An isoleucine, set on a strand among lysines and arginines, marked one face of the target, the ribonuclease P protein component from Fokinia.

Target sequence: MPASSSLQRSSHFALIKESEYSIKSILHDAKRFIVSSFVMFMDVKNTATRCGYYFGTVTSKRVGNAVLRNHVKRLVREVARKHAKLHKLADKTIYIVLILRKEAAVSDIDTLYRDYLRAFSALMRKYTKQVDVQ

Starting minibinder, 83 residues: NEEEIEKKEFELEYKFLEGVANLFQEGNEDAFVMVDIEPGKDPSGKRIRKPSLEIEGNISKEVKEKIEKAFEEFKEEIKKLRQ

The predicted pose of the binder on its target:
């Protein structure tokens, strides 16, 4: 019983700052998955050093007024953080950007979490297939 | 300017994605749509972005055709930005 499990890297969760250029790079290269409340952009990188999640959002005035936009951003950040806590990564960094739709502003957290899981699972399946083909 | 072109490409893609999401709200569809944007080159060697569409799940022929038509229009608009 070697202690190889003792070398497991910790999985992190961080928010992408709105002004950082990395959001634009993620939107450029990422795969997209469409659900009713948002569009998920996901990019997956294998890593030897730091593993975990980087999460960001994009909103517009079509989602609602500033109070409503900030509310839905808080809700989806809570969803993403909960997901990251339950689904720790060992050897990947995953970048996720949600483009929020007006439907997100009227959704409860359980609906947003279900949509997040569906989109995450669908996109991860495509990255698994892409790796196998290379 | 490549950054300005990429911003306009994203705006066009967002319009397409919103159109697809609206179709799913109106219908009784059990499907999902994925869009990949891959780098590529045209025959003259110019850098382009190659969008591809994947539709999976239970979807009516009518809705699928609407999505495919919208995707072809999106592709044509992307080409115009790069000419």
């Amino acid at each position: 019983m070697p202690a190889s499990s003792s070398l497991q890297r910790s999985s992190h969760f961080a928010l992408i700052k709105e002004s950082e250029y990395s959001i634009k790079s993620i939107l450029h290269d990422a795969k997209r998955f469409i659900v009713s409340s948002f569009v998920m952009f996901m990019d997956v990188k294998n890593t030897a050093t730091r593993c975990g999640y980087y999460f960001g959002t994009v909103t517009s005035k079509r989602v609602g007024n500033a109070v409503l936009r900030n509310h839905v951003k808080r809700l989806v950040r809570e969803v993403a953080r909960k997901h990251a806590k339950l689904h720790k990564l060992a050897d990947k960094t995953i970048y996720i950007v949600l483009i929020l739709r007006k439907e997100a502003a009227v959704s409860d957290i359980d609906t947003l979490y279900r949509d997040y899981l569906r989109a995450f699972s669908a996109l991860m399946r495509k990255y698994t297939k892409q790796v196998d083909v290379q | 300017n490549e950054e300005e072109i990429e911003k306009k490409e994203f705006e066009l893609e967002y319009k397409f994605l919103e159109g697809v999401a609206n179709l799913f709200q109106e219908g009784n569809e059990d499907a999902f749509v994925m869009v990949d944007i891959e780098p590529g080159k045209d025959p003259s060697g110019k850098r382009i972005r190659k969008p591809s569409l994947e539709i999976e799940g239970n979807i009516s022929k009518e809705v699928k055709e609407k999505i495919e038509k919208a995707f072809e229009e999106f592709k044509e608009e992307i080409k115009k930005l790069r000419q």

All complexes were modeled, and every outcome was predicted from them rather than measured. Each variant was compared with the baseline, the best design up to that point.

The first variant, E3S/L17I, altered the binder's first helix. The starting design had no reliable placement, so the original contacts were unknown. The pair scored level with it and was not retained. Binder Ile17 lay against target Ile34 and Val39, while Ser3 made no lasting contact.

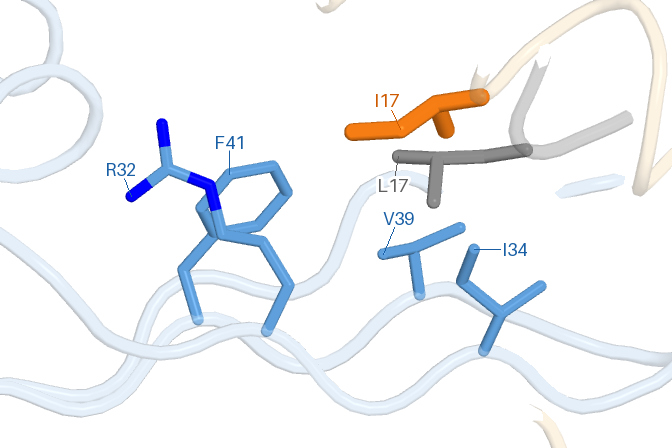
L17I with target Arg32, Ile34, Val39 and Phe41; the old side chain is gray, the new one orange and target residues blue. Only one of the repeated predictions is pictured each time, with dashes for its possible hydrogen bonds; the text goes by what most predictions agree on, which may be fewer bonds.

L17D put a charge at the same position, still without known baseline contacts. It underperformed in silico and could not be placed reliably. A carboxylate probably suited the hydrophobic patch reached by isoleucine poorly.

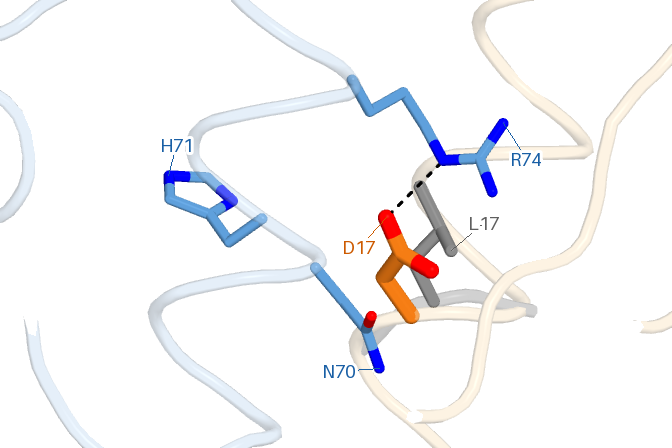
L17D in overlaid models, with target Asn70, His71 and Arg74.

M34I replaced a first-strand methionine whose contacts were likewise unknown. It came out ahead in the prediction and became the baseline. The new isoleucine nestled against target Phe33, Leu123 and Lys126. Its beta-branched side chain favors strands and may have steadied this one against the target.

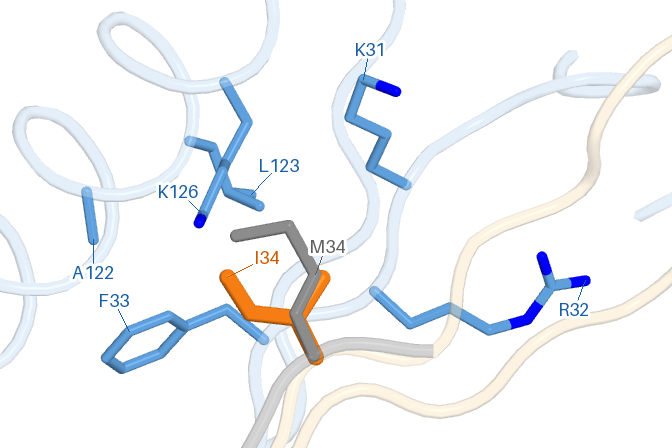
M34I with target Phe33, Ala122, Leu123 and Lys126.

A21S/F32K changed an alanine touching target Arg101 and a phenylalanine resting on target Phe33. The variant was far inferior by the score and lacked a dependable pose. Trading an aromatic contact for positive charge on a basic surface was a plausible cause, though the serine may have contributed.

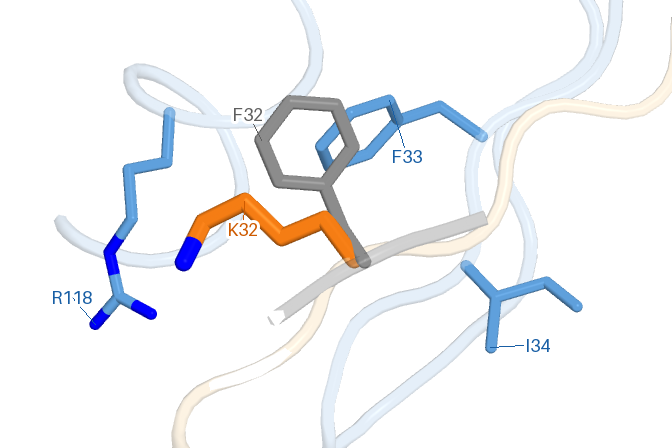
F32K with target Phe33, Ile34 and Arg118.

In V35D/E54Q, the original valine had packed against target Arg32 and shared a backbone hydrogen bond with it, while the glutamate had formed a salt bridge with target Lys126. The pair was predicted to weaken binding greatly, and no clear pose emerged. Aspartate, a poor strand former, may have disrupted backbone pairing while glutamine removed a favorable charge.

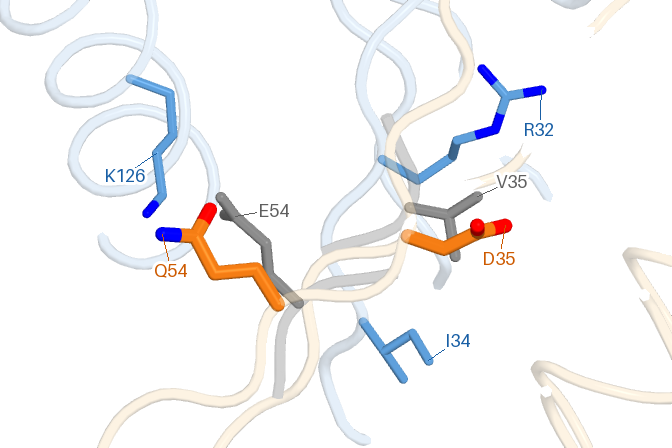
V35D/E54Q with target Arg32, Ile34 and Lys126.

F24W/R47H replaced residues that only grazed target Ile34 and His28, respectively. It fell far behind in the prediction, with its placement uncertain. Such slight contacts explained little, although tryptophan may have been too bulky.

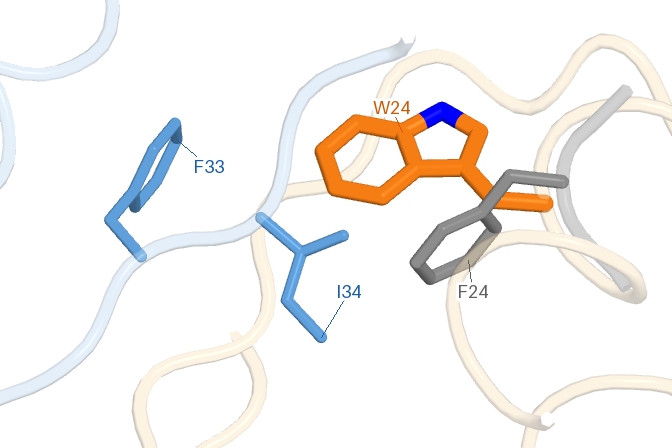
F24W with target Phe33 and Ile34.

N22K/E54K exchanged an asparagine hydrogen-bonded to target Arg101 and the glutamate paired with target Lys126. The variant underperformed severely in silico and had no trustworthy pose. Both new lysines were probably repelled by those basic partners.

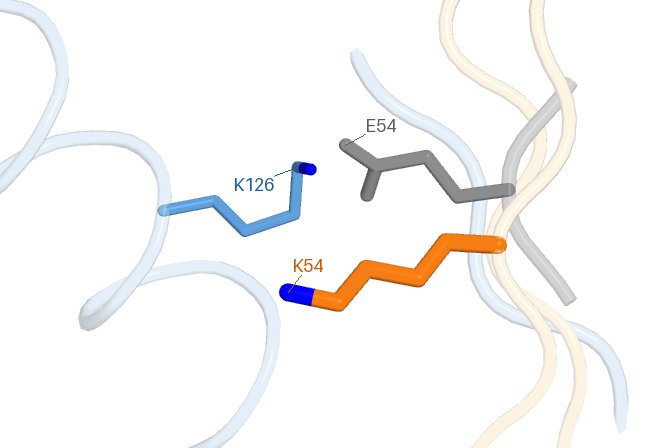
E54K with target Lys126.

Y14L/A21Y altered a tyrosine lying against target Arg62 and Ile99, along with the alanine beside target Arg101. By the score it was far inferior, and its position was unresolved. Losing one ring, crowding the interface with another, or both could have been responsible.

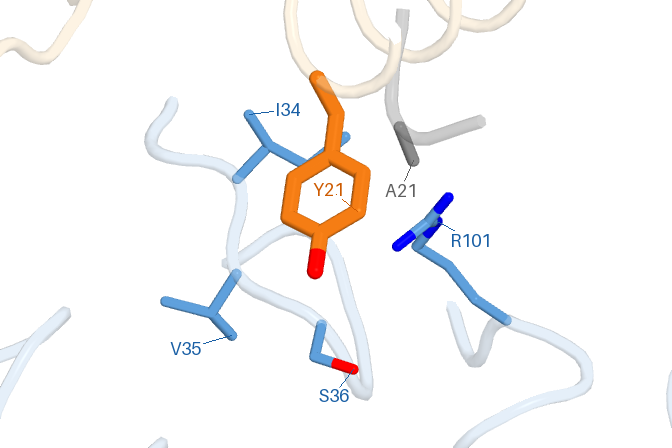
A21Y with target Ile34, Val35, Ser36 and Arg101.

F24L/I78M changed the phenylalanine grazing target Ile34 and a second-helix isoleucine without steady target contact. It greatly outperformed the baseline in silico, and both substitutions were carried forward. Binder Leu24 packed against target Ile34 and Val35, and binder Gln25, Phe32 and Val35 gained contacts with target Ser36, Arg118 and Ile34, respectively. The smaller leucine probably allowed closer seating. Binder Met78 made no steady contact, but an effect through the fold was not excluded.

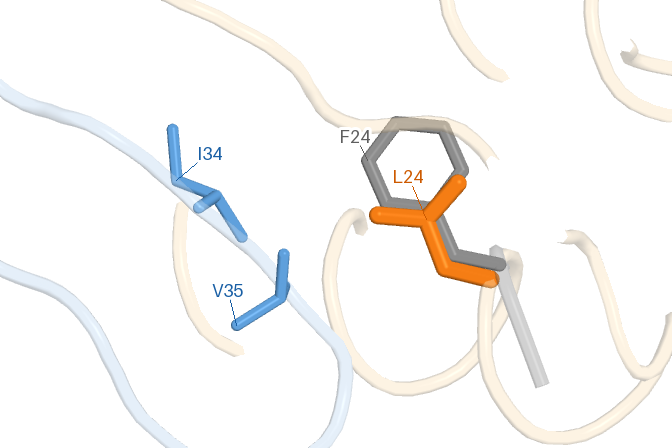
F24L with target Ile34 and Val35.

L24M/F32I replaced that leucine, on target Ile34 and Val35, and the phenylalanine now touching target Phe33, Arg118 and Ala122. A large weakening of binding was predicted, with no reliable pose. Both replacements were hydrophobic, suggesting that shape mattered at one or both positions.

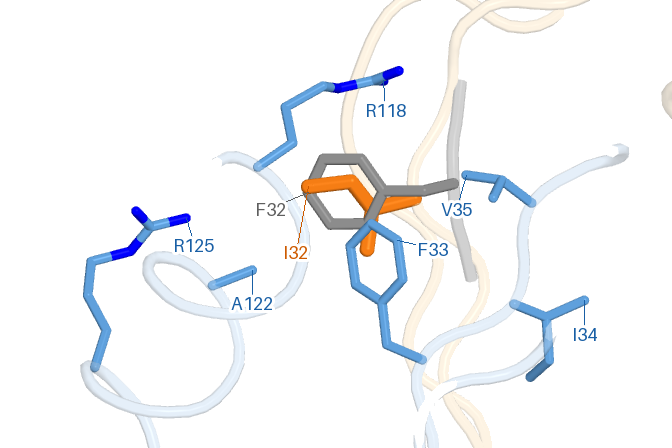
F32I in overlaid models, with target Phe33, Arg118 and Ala122.

Q25K changed a glutamine that touched target Ser36 and Glu103 and hydrogen-bonded to target Arg101 and Glu103. The score was essentially unchanged, and the baseline stood. The lysine formed a salt bridge with target Glu103 but approached target Lys102, and binder Glu18 lost its bridge to target Arg62. Gains and losses may have canceled.

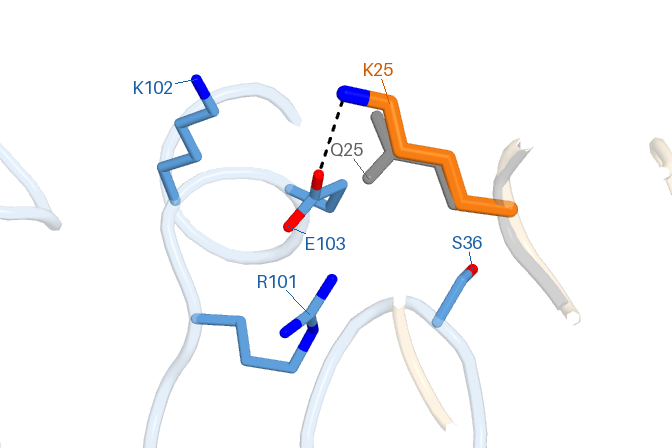
Q25K with target Ser36, Arg101, Lys102 and Glu103.

E18K/A21M replaced the glutamate bridging to target Arg62 and the alanine against target Arg101. It came out far behind in the prediction. The lysine sat near target Arg62, and the methionine touched target Ser36 through Val39 as well as Arg101, while binder Val35 lost contact with target Ile34. Charge repulsion, or wedging by the longer methionine, probably outweighed the added packing.

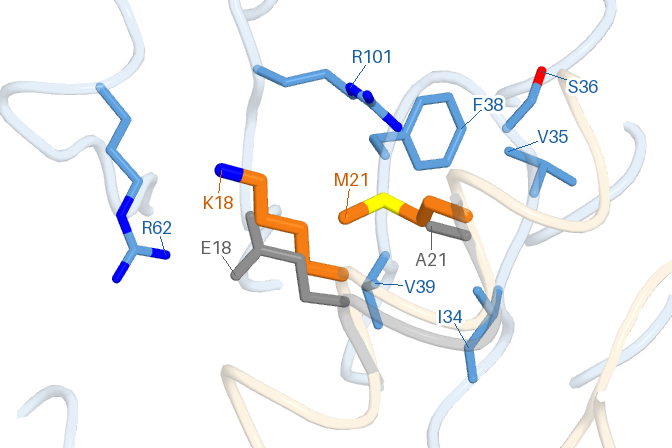
E18K/A21M with target Ser36, Phe38, Val39, Arg62 and Arg101.

K15R exchanged a first-helix lysine that had no persistent target contact. It tied with the baseline in silico and was not kept. The arginine found no partner either. Binder Glu18, Gln25 and Val35 lost interactions with target Arg62, Glu103 and Arg32, respectively, at little apparent cost.

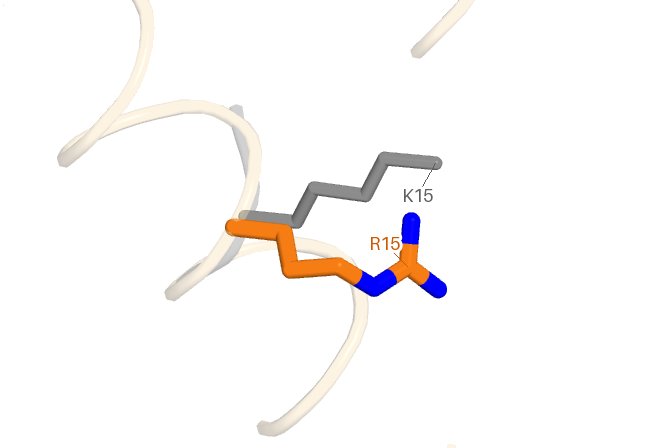
K15R, with no target residue near enough to be drawn.

D36W/I37Q altered a first-strand aspartate salt-bridged to target Lys31 and an isoleucine against target Arg32. The variant was far inferior by the score. Tryptophan touched target Lys31 and Lys126 without offering a countercharge, and glutamine made no steady contact. Binder Ile34 and Val35 also lost packing with target Leu123 and Arg32, respectively, suggesting a loosened strand.

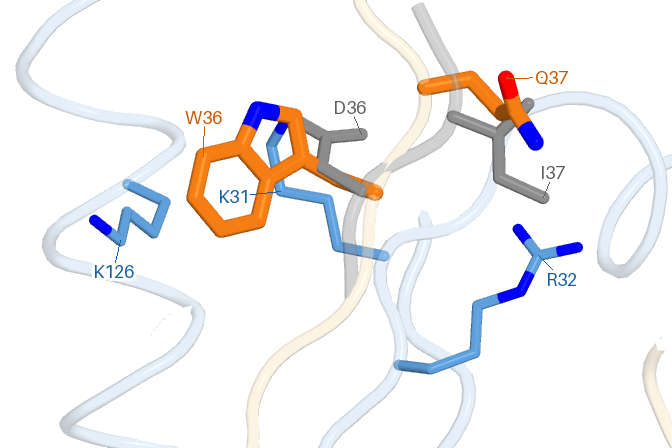
D36W/I37Q with target Lys31, Arg32 and Lys126.

A21E/E56W changed the alanine beside target Arg101 and a second-strand glutamate paired with target Arg125. It underperformed heavily in silico and gave no dependable pose. The lost salt bridge, too little room for the new glutamate, or both may have accounted for this.

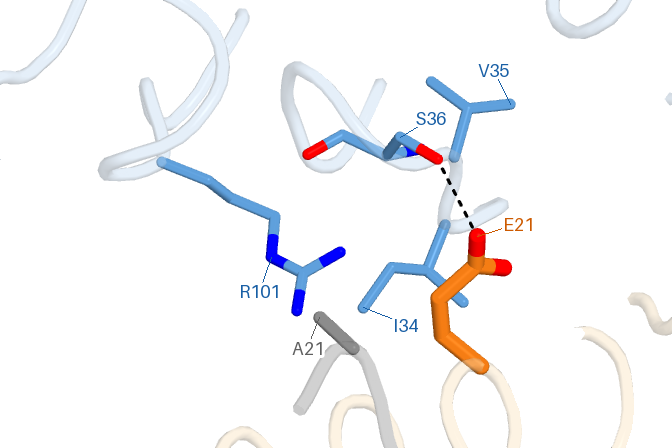
A21E with target Ile34, Val35, Ser36 and Arg101.

Y14F/I37L replaced the tyrosine then touching target Ile99 and the isoleucine on target Arg32. The pair was predicted to strengthen binding and became the baseline. Binder Phe14 lay against target Leu27 and Phe41, while the leucine preserved the contact with target Arg32. Without its hydroxyl, the ring may have settled better into a nonpolar patch, although neither substitution was tested alone.

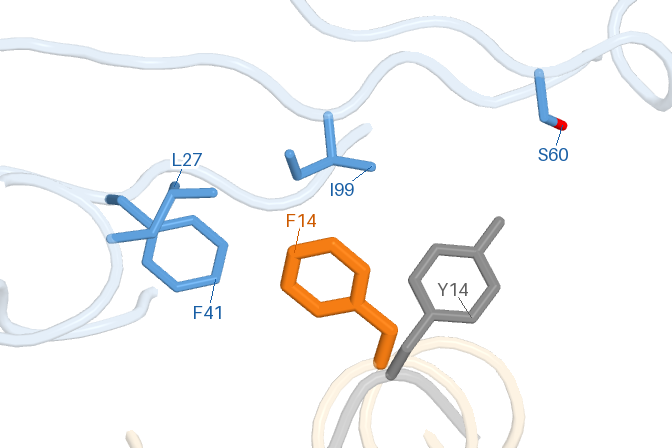
Y14F with target Leu27, Phe41, Ser60 and Ile99.

Q25K/F32Y changed the glutamine bonded to target Arg101 and Glu103 and the phenylalanine on target Phe33, Arg118 and Ala122. It came out even in the prediction and was not adopted. Lysine again paired with target Glu103 near Lys102. Tyrosine kept the ring's packing and hydrogen-bonded to target Arg125, which lost its bridge to binder Glu56, possibly an equal trade.

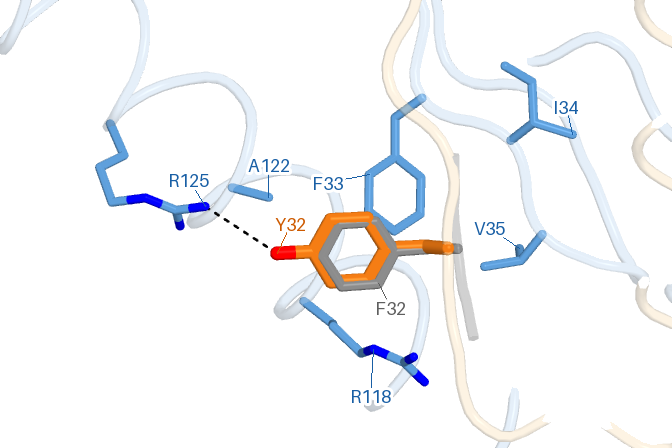
F32Y with target Phe33, Arg118, Ala122 and Arg125.

D30A replaced a loop aspartate linked to target Arg118 by a backbone hydrogen bond. It was predicted to weaken binding sharply. Alanine only brushed that arginine, so the aspartate may have both shaped the loop and complemented the nearby positive charge.

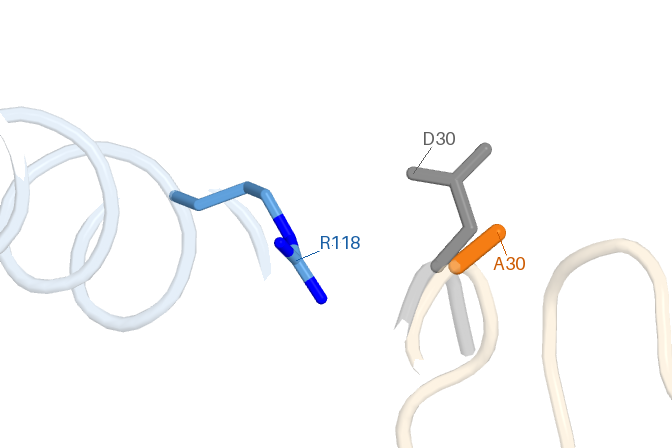
D30A with target Arg118.

The best design overall carried Y14F/F24L/M34I/I37L/I78M. It was far superior to the start by the score, with a confidently modeled interface.

Final sequence: NEEEIEKKEFELEFKFLEGVANLLQEGNEDAFVIVDLEPGKDPSGKRIRKPSLEIEGNISKEVKEKIEKAFEEFKEEMKKLRQ

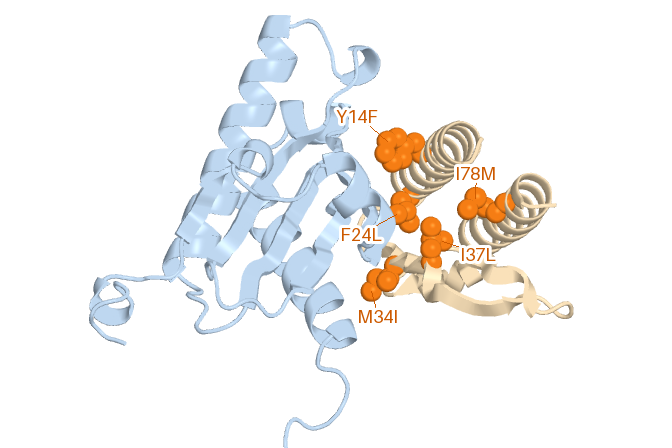
The final complex, with the target pale blue, the binder pale orange and side chains differing from the start as orange spheres.

The predictions favored a binder strand paired with the target's, with binder Val33 and Val35 making backbone hydrogen bonds to target Ile34 and Arg32. Beside them, an aromatic ring at binder position 32 and isoleucine at 34 met the target helix bearing Ala122. The binder's first helix supplied Phe14, Leu17, Val20 and Leu24 to cover the nonpolar surface of target Leu27, Ile34, Val35, Val39 and Phe41.

Around this core, the models favored acidic and neutral polar groups. Binder Glu13, Glu18, Asp36, Glu54 and Glu56 paired with target Arg32, Arg101, Lys31, Lys126 and Arg125, respectively. Binder Asn22 and Gln25 hydrogen-bonded to target Arg101, and binder Asp30, whose importance was shown in isolation, engaged target Arg118.

For the binder, the predictions argued against charge at position 17, loss of the interface carboxylates, anything larger than alanine at 21, tryptophan or methionine at 24, and a nonaromatic residue at 32. Apart from those at positions 17 and 30, these cautions rested on paired substitutions and were correspondingly less certain.